The target is a KaiC domain-containing protein from unclassified Theionarchaea.

Target sequence: MYQSEKGNLFIALLQVHYMQYFKTGIKGFDIIMDKGLPDRTTIILHGPPGTGIRVFGQQFVYSGLQLGAHCIYFTSERSSGEIIDDMKFYEWDVEKYVEKKQLTFIDAYTTRYEKSYSQDLDIFKELVWDVGASNQLRLALGKHLEQMAGQKGTEVRCMIDSLSSLFRTENPEDVIDLFEIIQMDAKKYGGIYLFILDKGVHDERLVNTLLYLADGIFDFSTRERGSELEHVMRVQKLKNMIFSTKLIPYIISKEGVVVETTERII

Starting nanobody, numbered sequentially along its chain: QVQLVESGGGLVQPGGSLRLSCAASGFTMIWNAMIWVRQAPGKGPEWIAYINDDKIKHRDDSTKGRFTISRDNAKNTLYLQMTSLKPEDTALYYCARLTLSFPASLYRGPGTQVTVSS

Here is the predicted structure of the unmutated complex.
């Protein structure tokens, strides 16, 4: 029935499996990215403070939860409670998803900076600090993804908040190795993985290494427009996707990040 | 039910060797940091070495080179090979699991006694 070597059916099944796309749920962005984002993809959100890159990532996670995705959120600079509170500002109530284990936090901040109740508190603190946040992310993420392996093709969304915080406290080479391991996890287990990288605070060679490795790069910046500053983003790179290279204006509102595709309506 | 059960302790002469085993059940070791801890009489507990993924780390040089931590993930068992034992190594030896999910926690077994004495 099919070609003797591989068959068109096998090729078609592989293409469907590897070419799955998921809508982001970010207003206006999905119009520009017609199919959504490709599965099995690592994307760096690269921008300075105040450009809403974390809001973009949190919005991506929340929309995923509403669509039935399993979501994983790594936080190292703030507690998971603080992240949940930040999301409540946008009326993104995620507590119910945490309770039913659809959203999992990997909270490296609380583990290191708040008291933990354990039988051997002094040893616990020594070990947590010696193991480090990068290894916490590696172990916890790997365990969670392996436990999900073989489940129904459920969409996975992962937010790493942030690579910049890991570089501040960890050996940079270990953070690069972690990034590459997560890329392998994305290929093996699927999912769309967003990584926050702050502009202007890291060695340029380090930044360039990450930008070469990543499957996608969303660049966030500002430009002057008359007497105002305008937020803009650009898709600089995205494997397995045809995309516009134009600057994309956006605003940050009560609805989160909103991409303007036509005349702005206020 | 999570359990850790240590074995292989006993009385040994200075310069001798022992191999400690820690059998785990109710969880798999591969996604955890696994640790050997000891508590000498009249002292607080101290961690000796841990294995995390394929990385091995010793707390300090007092046991490095004499003690070797290893694990067999297929058997879900952690090992501590001890050589060149000294009287100051006399302690109750525990294995422990460090779980790094939220909340992180340390769970340990009842331990096995090692006594180094002529």
């Amino acid at each position: 029935m099919y070609q003797s070597e591989k068959g068109n059916l096998f090729i078609a099944l592989l293409q469907v499996h590897y070419m799955q796309y998921f809508k982001t749920g970010i207003k206006g962005f999905d119009i520009i990215m017609d199919k959504g984002l490709p599965d099995r993809t690592t994307i760096i959100l690269h921008g300075p403070p105040g450009t809403g890159i974390r809001v973009f990532g949190q919005q991506f996670v929340y929309s995923g939860l509403q669509l039935g995705a399993h979501c994983i959120y790594f936080t190292s600079e703030r507690s998971s409670g603080e992240i949940i509170d930040d999301m409540k500002f946008y009326e993104w109530d995620v507590e119910k998803y945490v309770e039913k284990k659809q959203l999992t936090f990997i909270d490296a901040y609380t583990t290191r900076y708040e008291k933990s109740y354990s039988q051997d508190l002094d040893i616990f603190k020594e070990l947590v600090w010696d193991v480090g946040a990068s290894n916490q992310l590696r172990l916890a993420l790997g365990k969670h993804l392996e436990q999900m392996a073989g489940q129904k093709g459920t969409e996975v969304r992962c937010m790493i908040d942030s690579l910049s915080s890991l570089f501040r406290t960890e050996n940079p080479e270990d953070v690069i190795d972690l990034f590459e391991i997560i890329q392998m996890d994305a290929k093996k287990y699927g999912g769309i993985y967003l990584f926050i990288l702050d502009k202007g605070v890291h060695d340029e060679r380090l930044v360039n290494t990450l930008l070469y490795l990543a499957d996608g790069i969303f660049d966030f910046s500002t430009r002057e427009r008359g007497s105002e500053l305008e937020h803009v983003m650009r898709v600089q790179k995205l494997k397995n996707m045809i995309f516009s290279t134009k600057l994309i204006p956006y605003i940050i509102s009560k609805e989160g990040v909103v991409v303007e595709t036509t005349e702005r309506i206020i | 039910q999570v359990q850790l059960v240590e074995s292989g302790g006993g009385l040994v002469q200075p310069g001798g060797s022992l191999r400690l085993s820690c059998a785990a059940s109710g969880f798999t070791m591969i996604w955890n940091a696994m640790i050997w801890v000891r508590q000498a009489p009249g002292k607080g507990p101290e961690w000796i070495a841990y294995i995390n993924d394929d990385k091995i780390k010793h707390r300090d040089d007092s046991t490095k080179g004499r003690f070797t931590i290893s694990r067999d993930n297929a058997k879900n068992t952690l090992y501590l090979q001890m050589t060149s034992l000294k009287p100051e190594d006399t302690a109750l030896y525990y294995c422990a699991r460090l779980t790094l999910s939220f909340p992180a926690s340390l769970y340990r077994g009842p331990g096995t006694q090692v006594t180094v004495s002529s």

All structures and binding outcomes here are computer predictions, not measurements.

## Variant 1: positions 31 and 105

Replacing W with N at position 31 and S with T at position 105 made the modelled interaction much weaker. In the starting nanobody, W31 of CDR1 lay against target L139, G142, K143 and E146 and hydrogen-bonded to E146, while S105 only grazed target F124. The variant had no reliable pose. Losing the broad tryptophan ring is the likelier cause, though neither replacement was tested alone.

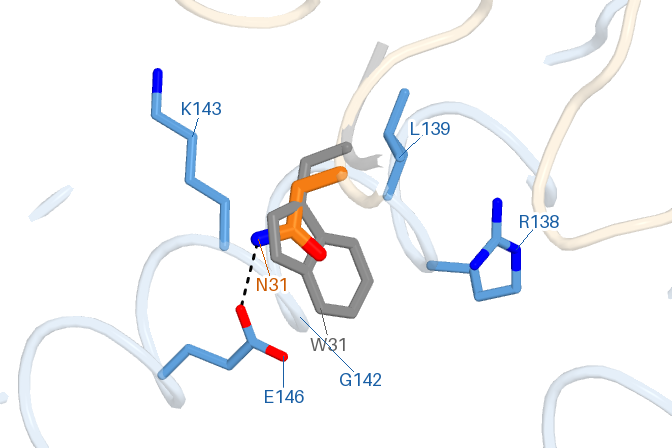
W (gray) to N (orange) at position 31, with target R138, L139, G142, K143 and E146 in blue. These views use one predicted model apiece and draw its polar contacts as dashes; the description keeps to bonds found in a majority of the models.

## Variant 2: positions 30 and 50

With I to E at position 30 and Y to E at position 50, the nanobody was expected to be a far weaker binder than the start. Its I30 had only brushed target L139, but Y50 in CDR2 had rested on target L127, D130 and V131 and hydrogen-bonded to D130. No dependable pose emerged. A glutamate at 50 may be repelled by that aspartate.

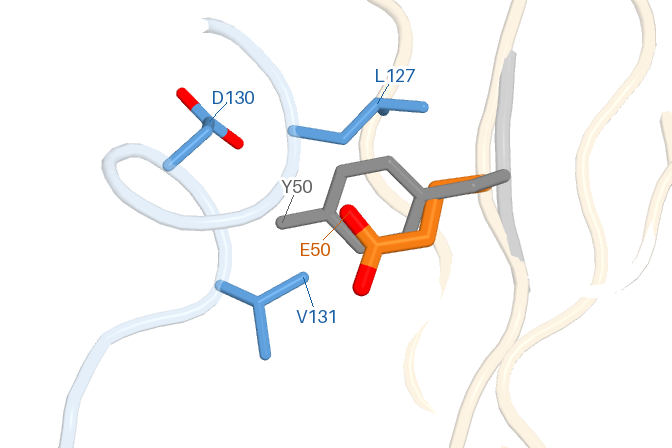
Y to E at position 50, overlaid on the earlier pose beside target L127, D130 and V131.

## Variant 3: positions 31 and 59

W to R at position 31 came with R to H at position 59, and the modelled interaction got far weaker. The variant could not be placed with confidence. It gave up both the ring covering target L139 through E146 and the arginine that formed a salt bridge with target E126, so either loss could be responsible.

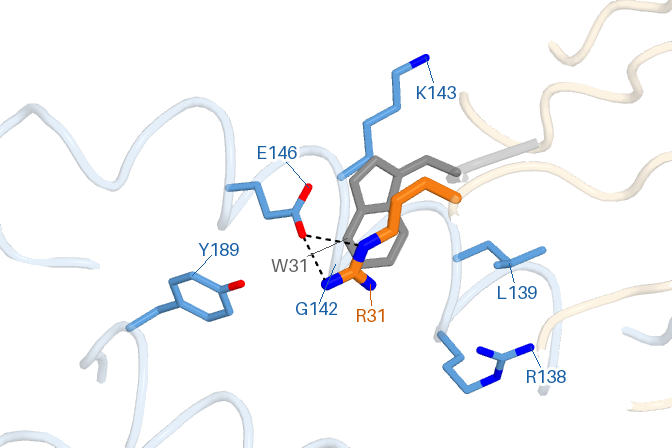
W to R at position 31, near target L139, G142, K143 and E146.

## Variant 4: position 33

A to V at position 33 made the modelled interaction much stronger, and this variant became the running best. The CDR1 alanine had hardly reached target L139, whereas valine settled against target V131, probably filling spare hydrophobic space. Nearby, binder N52 gained packing and a hydrogen bond with target N135, while binder Y50 stopped packing against target D130.

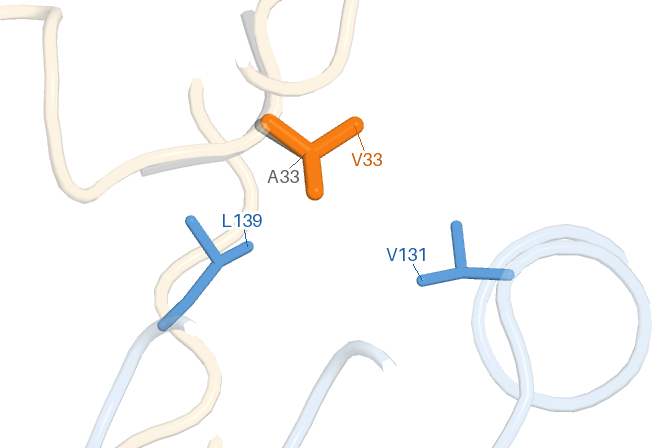
A to V at position 33, with target V131 and L139.

## Variant 5: positions 50 and 105

Combining Y to E at position 50 with S to T at position 105 was expected to give a far weaker binder than the running best. Binder Y50 had touched target L127 and V131 and hydrogen-bonded to both the side chain and backbone of D130, while binder S105 made little contact. Both variants carrying E50 lacked a credible pose, which casts suspicion on the glutamate without isolating it.

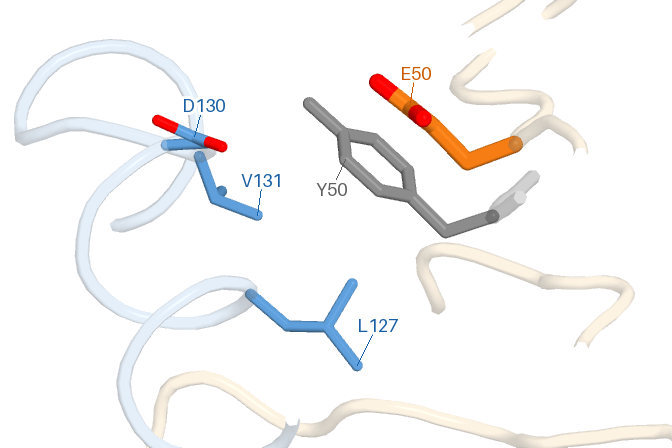
Y to E at position 50, with target L127, D130 and V131.

## Variant 6: position 106

The modelled interaction got weaker with L to E at position 106. This CDR3 leucine had leaned on target I123 and F124. Glutamate kept the contact with F124 and hydrogen-bonded to target S118, but lost I123. The new bond apparently did not make up for putting a charge beside a greasy patch.

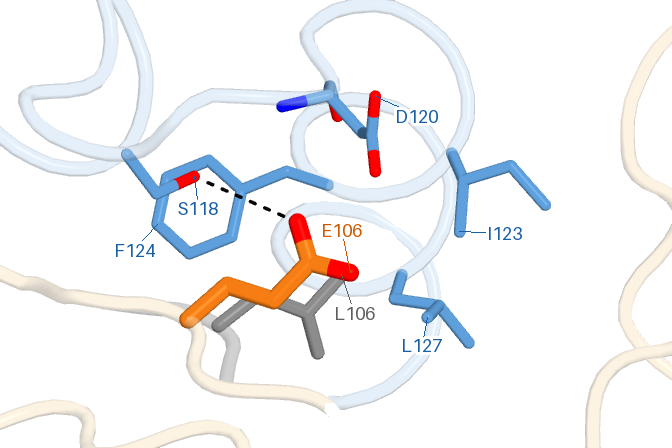
L to E at position 106, near target S118, I123 and F124.

## Variant 7: positions 52 and 53

N to A at position 52 and D to N at position 53 together produced what was expected to be a stronger binder, the new running best. In CDR2, A52 gave up hydrogen bonds to target N135 and R138. Its neighbour N53 lost the salt bridge to R138 but still lay against it, and also reached target L139 and hydrogen-bonded to N135. This mix of gains and losses does not clearly explain the improvement.

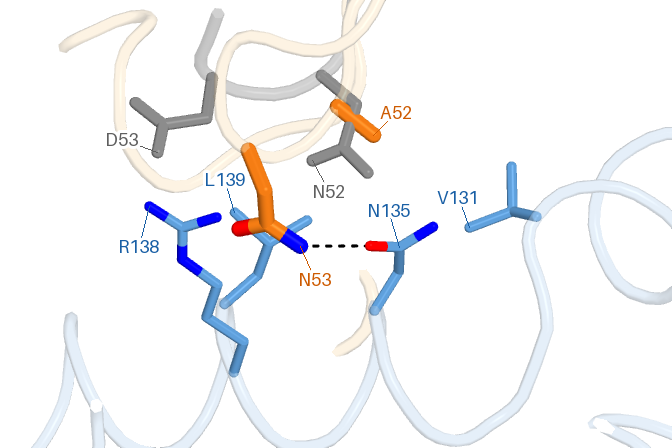
N to A at position 52 and D to N at position 53, with target N135, R138 and L139.

## Variant 8: positions 53 and 99

With N to D at position 53 and T to D at position 99, the modelled interaction got stronger. The restored D53 recovered its salt bridge to target R138, and D99 in CDR3 formed another with target K143, which threonine had scarcely touched. Matching these positive charges plausibly helped, though the two contributions cannot be separated. The running best now carried V33, A52 and D99, with position 53 back to its starting residue.

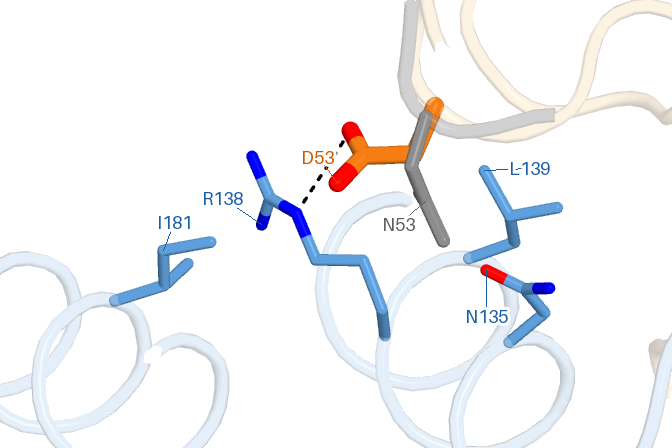
N to D at position 53, with target N135, R138, L139 and I181.

## Variant 9: positions 33 and 104

V to M at position 33 plus A to M at position 104 weakened the modelled interaction. Binder M33 touched target L127 instead of V131. Binder M104 kept the backbone hydrogen bond to target Y117 but traded F124 for T111 and V128. Binder W47 and Y50 each lost a contact with target D130, suggesting that the longer side chains disturbed the surrounding fit.

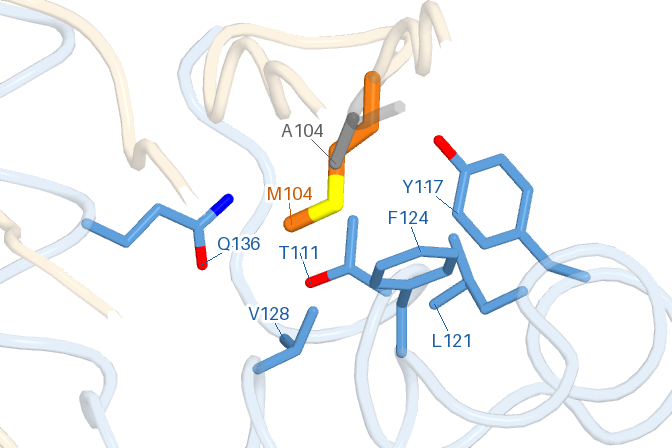
A to M at position 104, among target T111, Y117, F124 and V128.

## Variant 10: position 50

The variant with Y to Q at position 50 was expected to be a weaker binder. Tyrosine had hydrogen-bonded to target D130 and pressed against D130 and V131, but glutamine only skimmed that surface. Binder K57 also swapped its salt bridge with D130 for a hydrogen bond to that residue's backbone. Since even a neutral replacement fell short, the ring's reach and its hydroxyl probably matter in their own right.

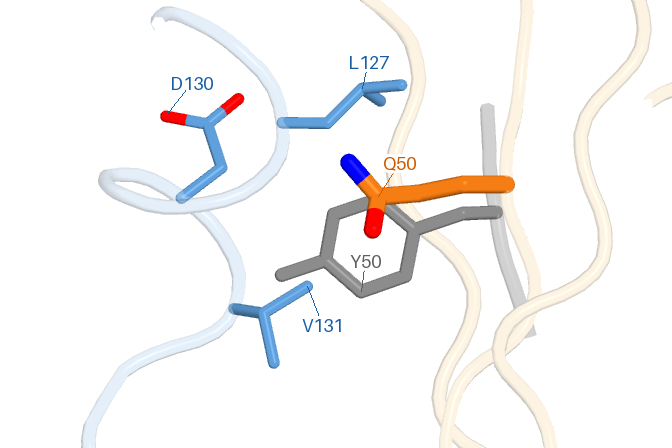
Y to Q at position 50, facing target L127, D130 and V131.

## Variant 11: positions 98 and 100

After L to W at position 98 and L to Q at position 100, the modelled interaction was weaker. Both CDR3 residues kept their contacts and added more, W98 with target L127 and V131, and Q100 with target L139. However, binder F102 and P103 came away from target Y117, and binder K55 lost its salt bridge to target D174. Extra local contact may have cost the fit elsewhere.

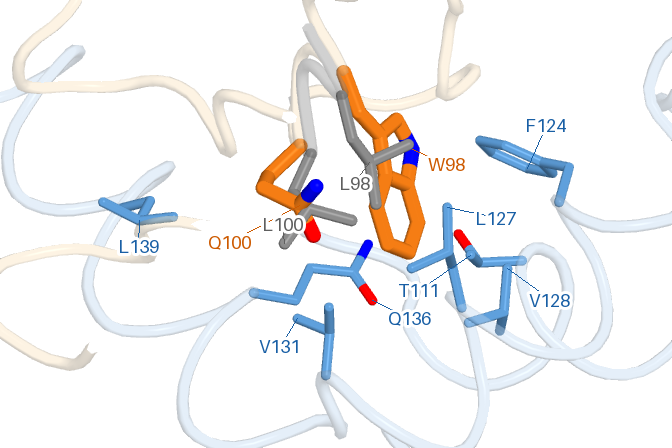
L to W at position 98 and L to Q at position 100, near target F124, L127, V128, V131, Q136 and L139.

## Variant 12: positions 35 and 105

I to Y at position 35, paired with S to W at position 105, was expected to yield a weaker binder. Binder Y35 met target L127 as isoleucine had, and W105 reached target Q119. Meanwhile, binder Y50 lost its hydrogen bond to the backbone of target D130, and binder R97 came close to the like-charged target K143. The added bulk may have shifted the interface unfavorably.

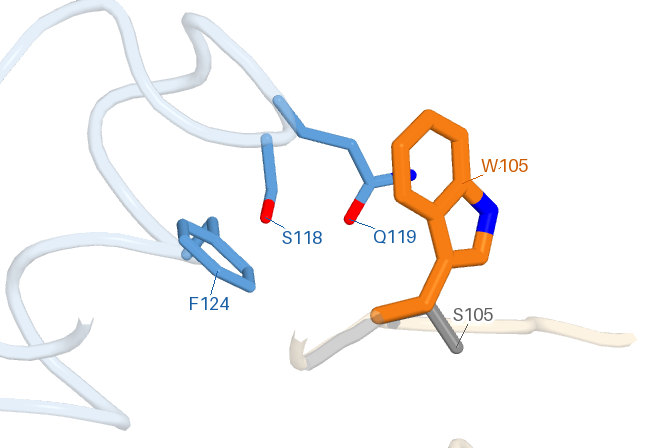
S to W at position 105, with target S118, Q119 and F124.

## Variant 13: position 102

F to Y at position 102 left the modelled interaction essentially unchanged, and the running best kept its phenylalanine. Both rings sat against target D107 and T110, although tyrosine lost contact with target Y117. Its hydroxyl made no hydrogen bond to the target, which may be why it brought no advantage.

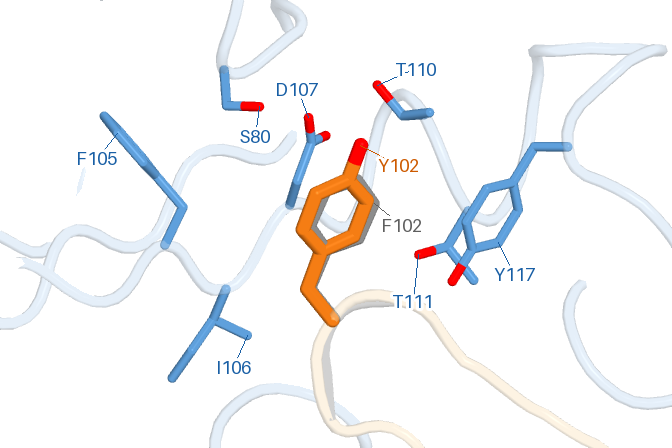
F to Y at position 102, beside target D107, T110 and Y117.

## Variant 14: positions 35 and 100

The modelled interaction weakened with I to V at position 35 and L to N at position 100. Binder V35 still touched target L127, and N100 still touched target Q136, but the backbone hydrogen bond to Q136 disappeared. That loss could explain the result, as could the smaller hydrophobic surface at both positions.

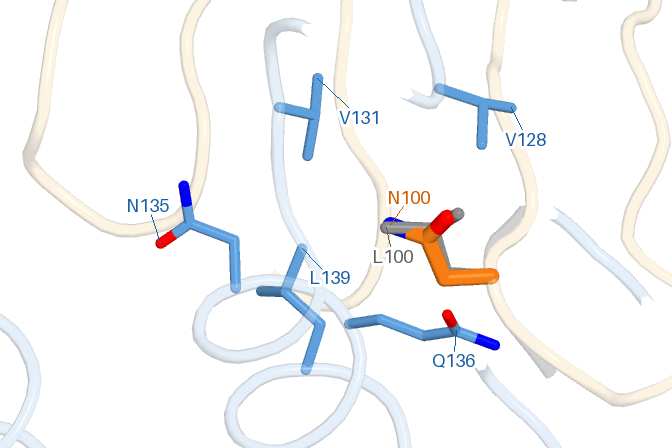
L to N at position 100, near target V131, Q136 and L139.

## Variant 15: positions 57 and 100

Carrying K to H at position 57 and L to Q at position 100, this variant was expected to be a weaker binder. Binder K57 had formed a salt bridge with target D130, whereas the shorter, mostly neutral histidine made no lasting contact. Binder Q100 preserved the backbone hydrogen bond to target Q136, but K55 again lost its pairing with target D174. The missing salt bridges are a plausible cause.

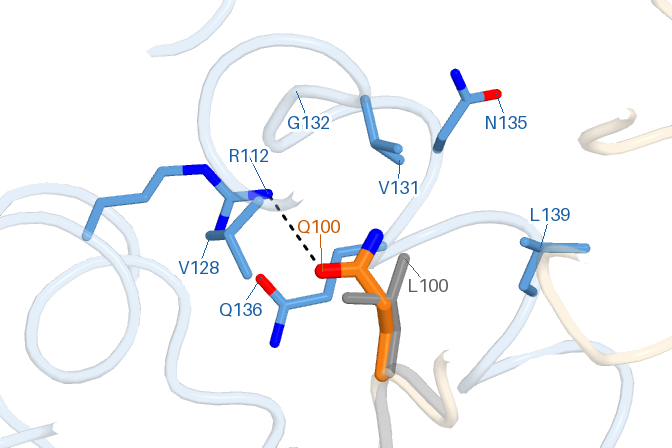
L to Q at position 100, near target V131, N135, Q136 and L139.

## What the predictions favor

Variant 8 was the best overall and was expected to be a much stronger binder than the start. It kept A to V at position 33, N to A at position 52 and T to D at position 99.

Final sequence: QVQLVESGGGLVQPGGSLRLSCAASGFTMIWNVMIWVRQAPGKGPEWIAYIADDKIKHRDDSTKGRFTISRDNAKNTLYLQMTSLKPEDTALYYCARLDLSFPASLYRGPGTQVTVSS

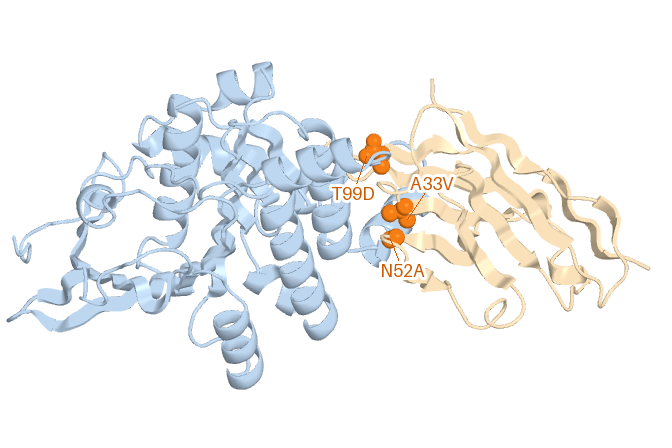
The final complex, with the target in pale blue, the binder in pale orange and side chains that differ from the start as orange spheres.

The predictions favor moderately sized hydrophobic side chains over the target's I123, F124, L127, V128 and V131, supplied by binder V33, I35, L98, A104 and L106 with help from framework V37, P45 and W47. Valine at 33 was the only gain traced to a single replacement.

They also favor aromatic residues in the binder: W31 across the target helix from R138 to E146, Y50 at target D130, and either F or Y at position 102. Around these, the best design paired opposite charges, with binder D53 and D99 facing target R138 and K143, and binder K55, K57 and R59 facing target D174, D130 and E126. Backbone hydrogen bonds from binder L100 and A104 tied CDR3 to target Q136 and Y117.

The predictions argue against replacing Y50 with a flexible polar residue or putting an acid at 106. Less directly, because those replacements came in pairs, they discourage losing W31, removing the basic residues at 57 and 59, making position 100 polar, or adding bulk where the surfaces already meet.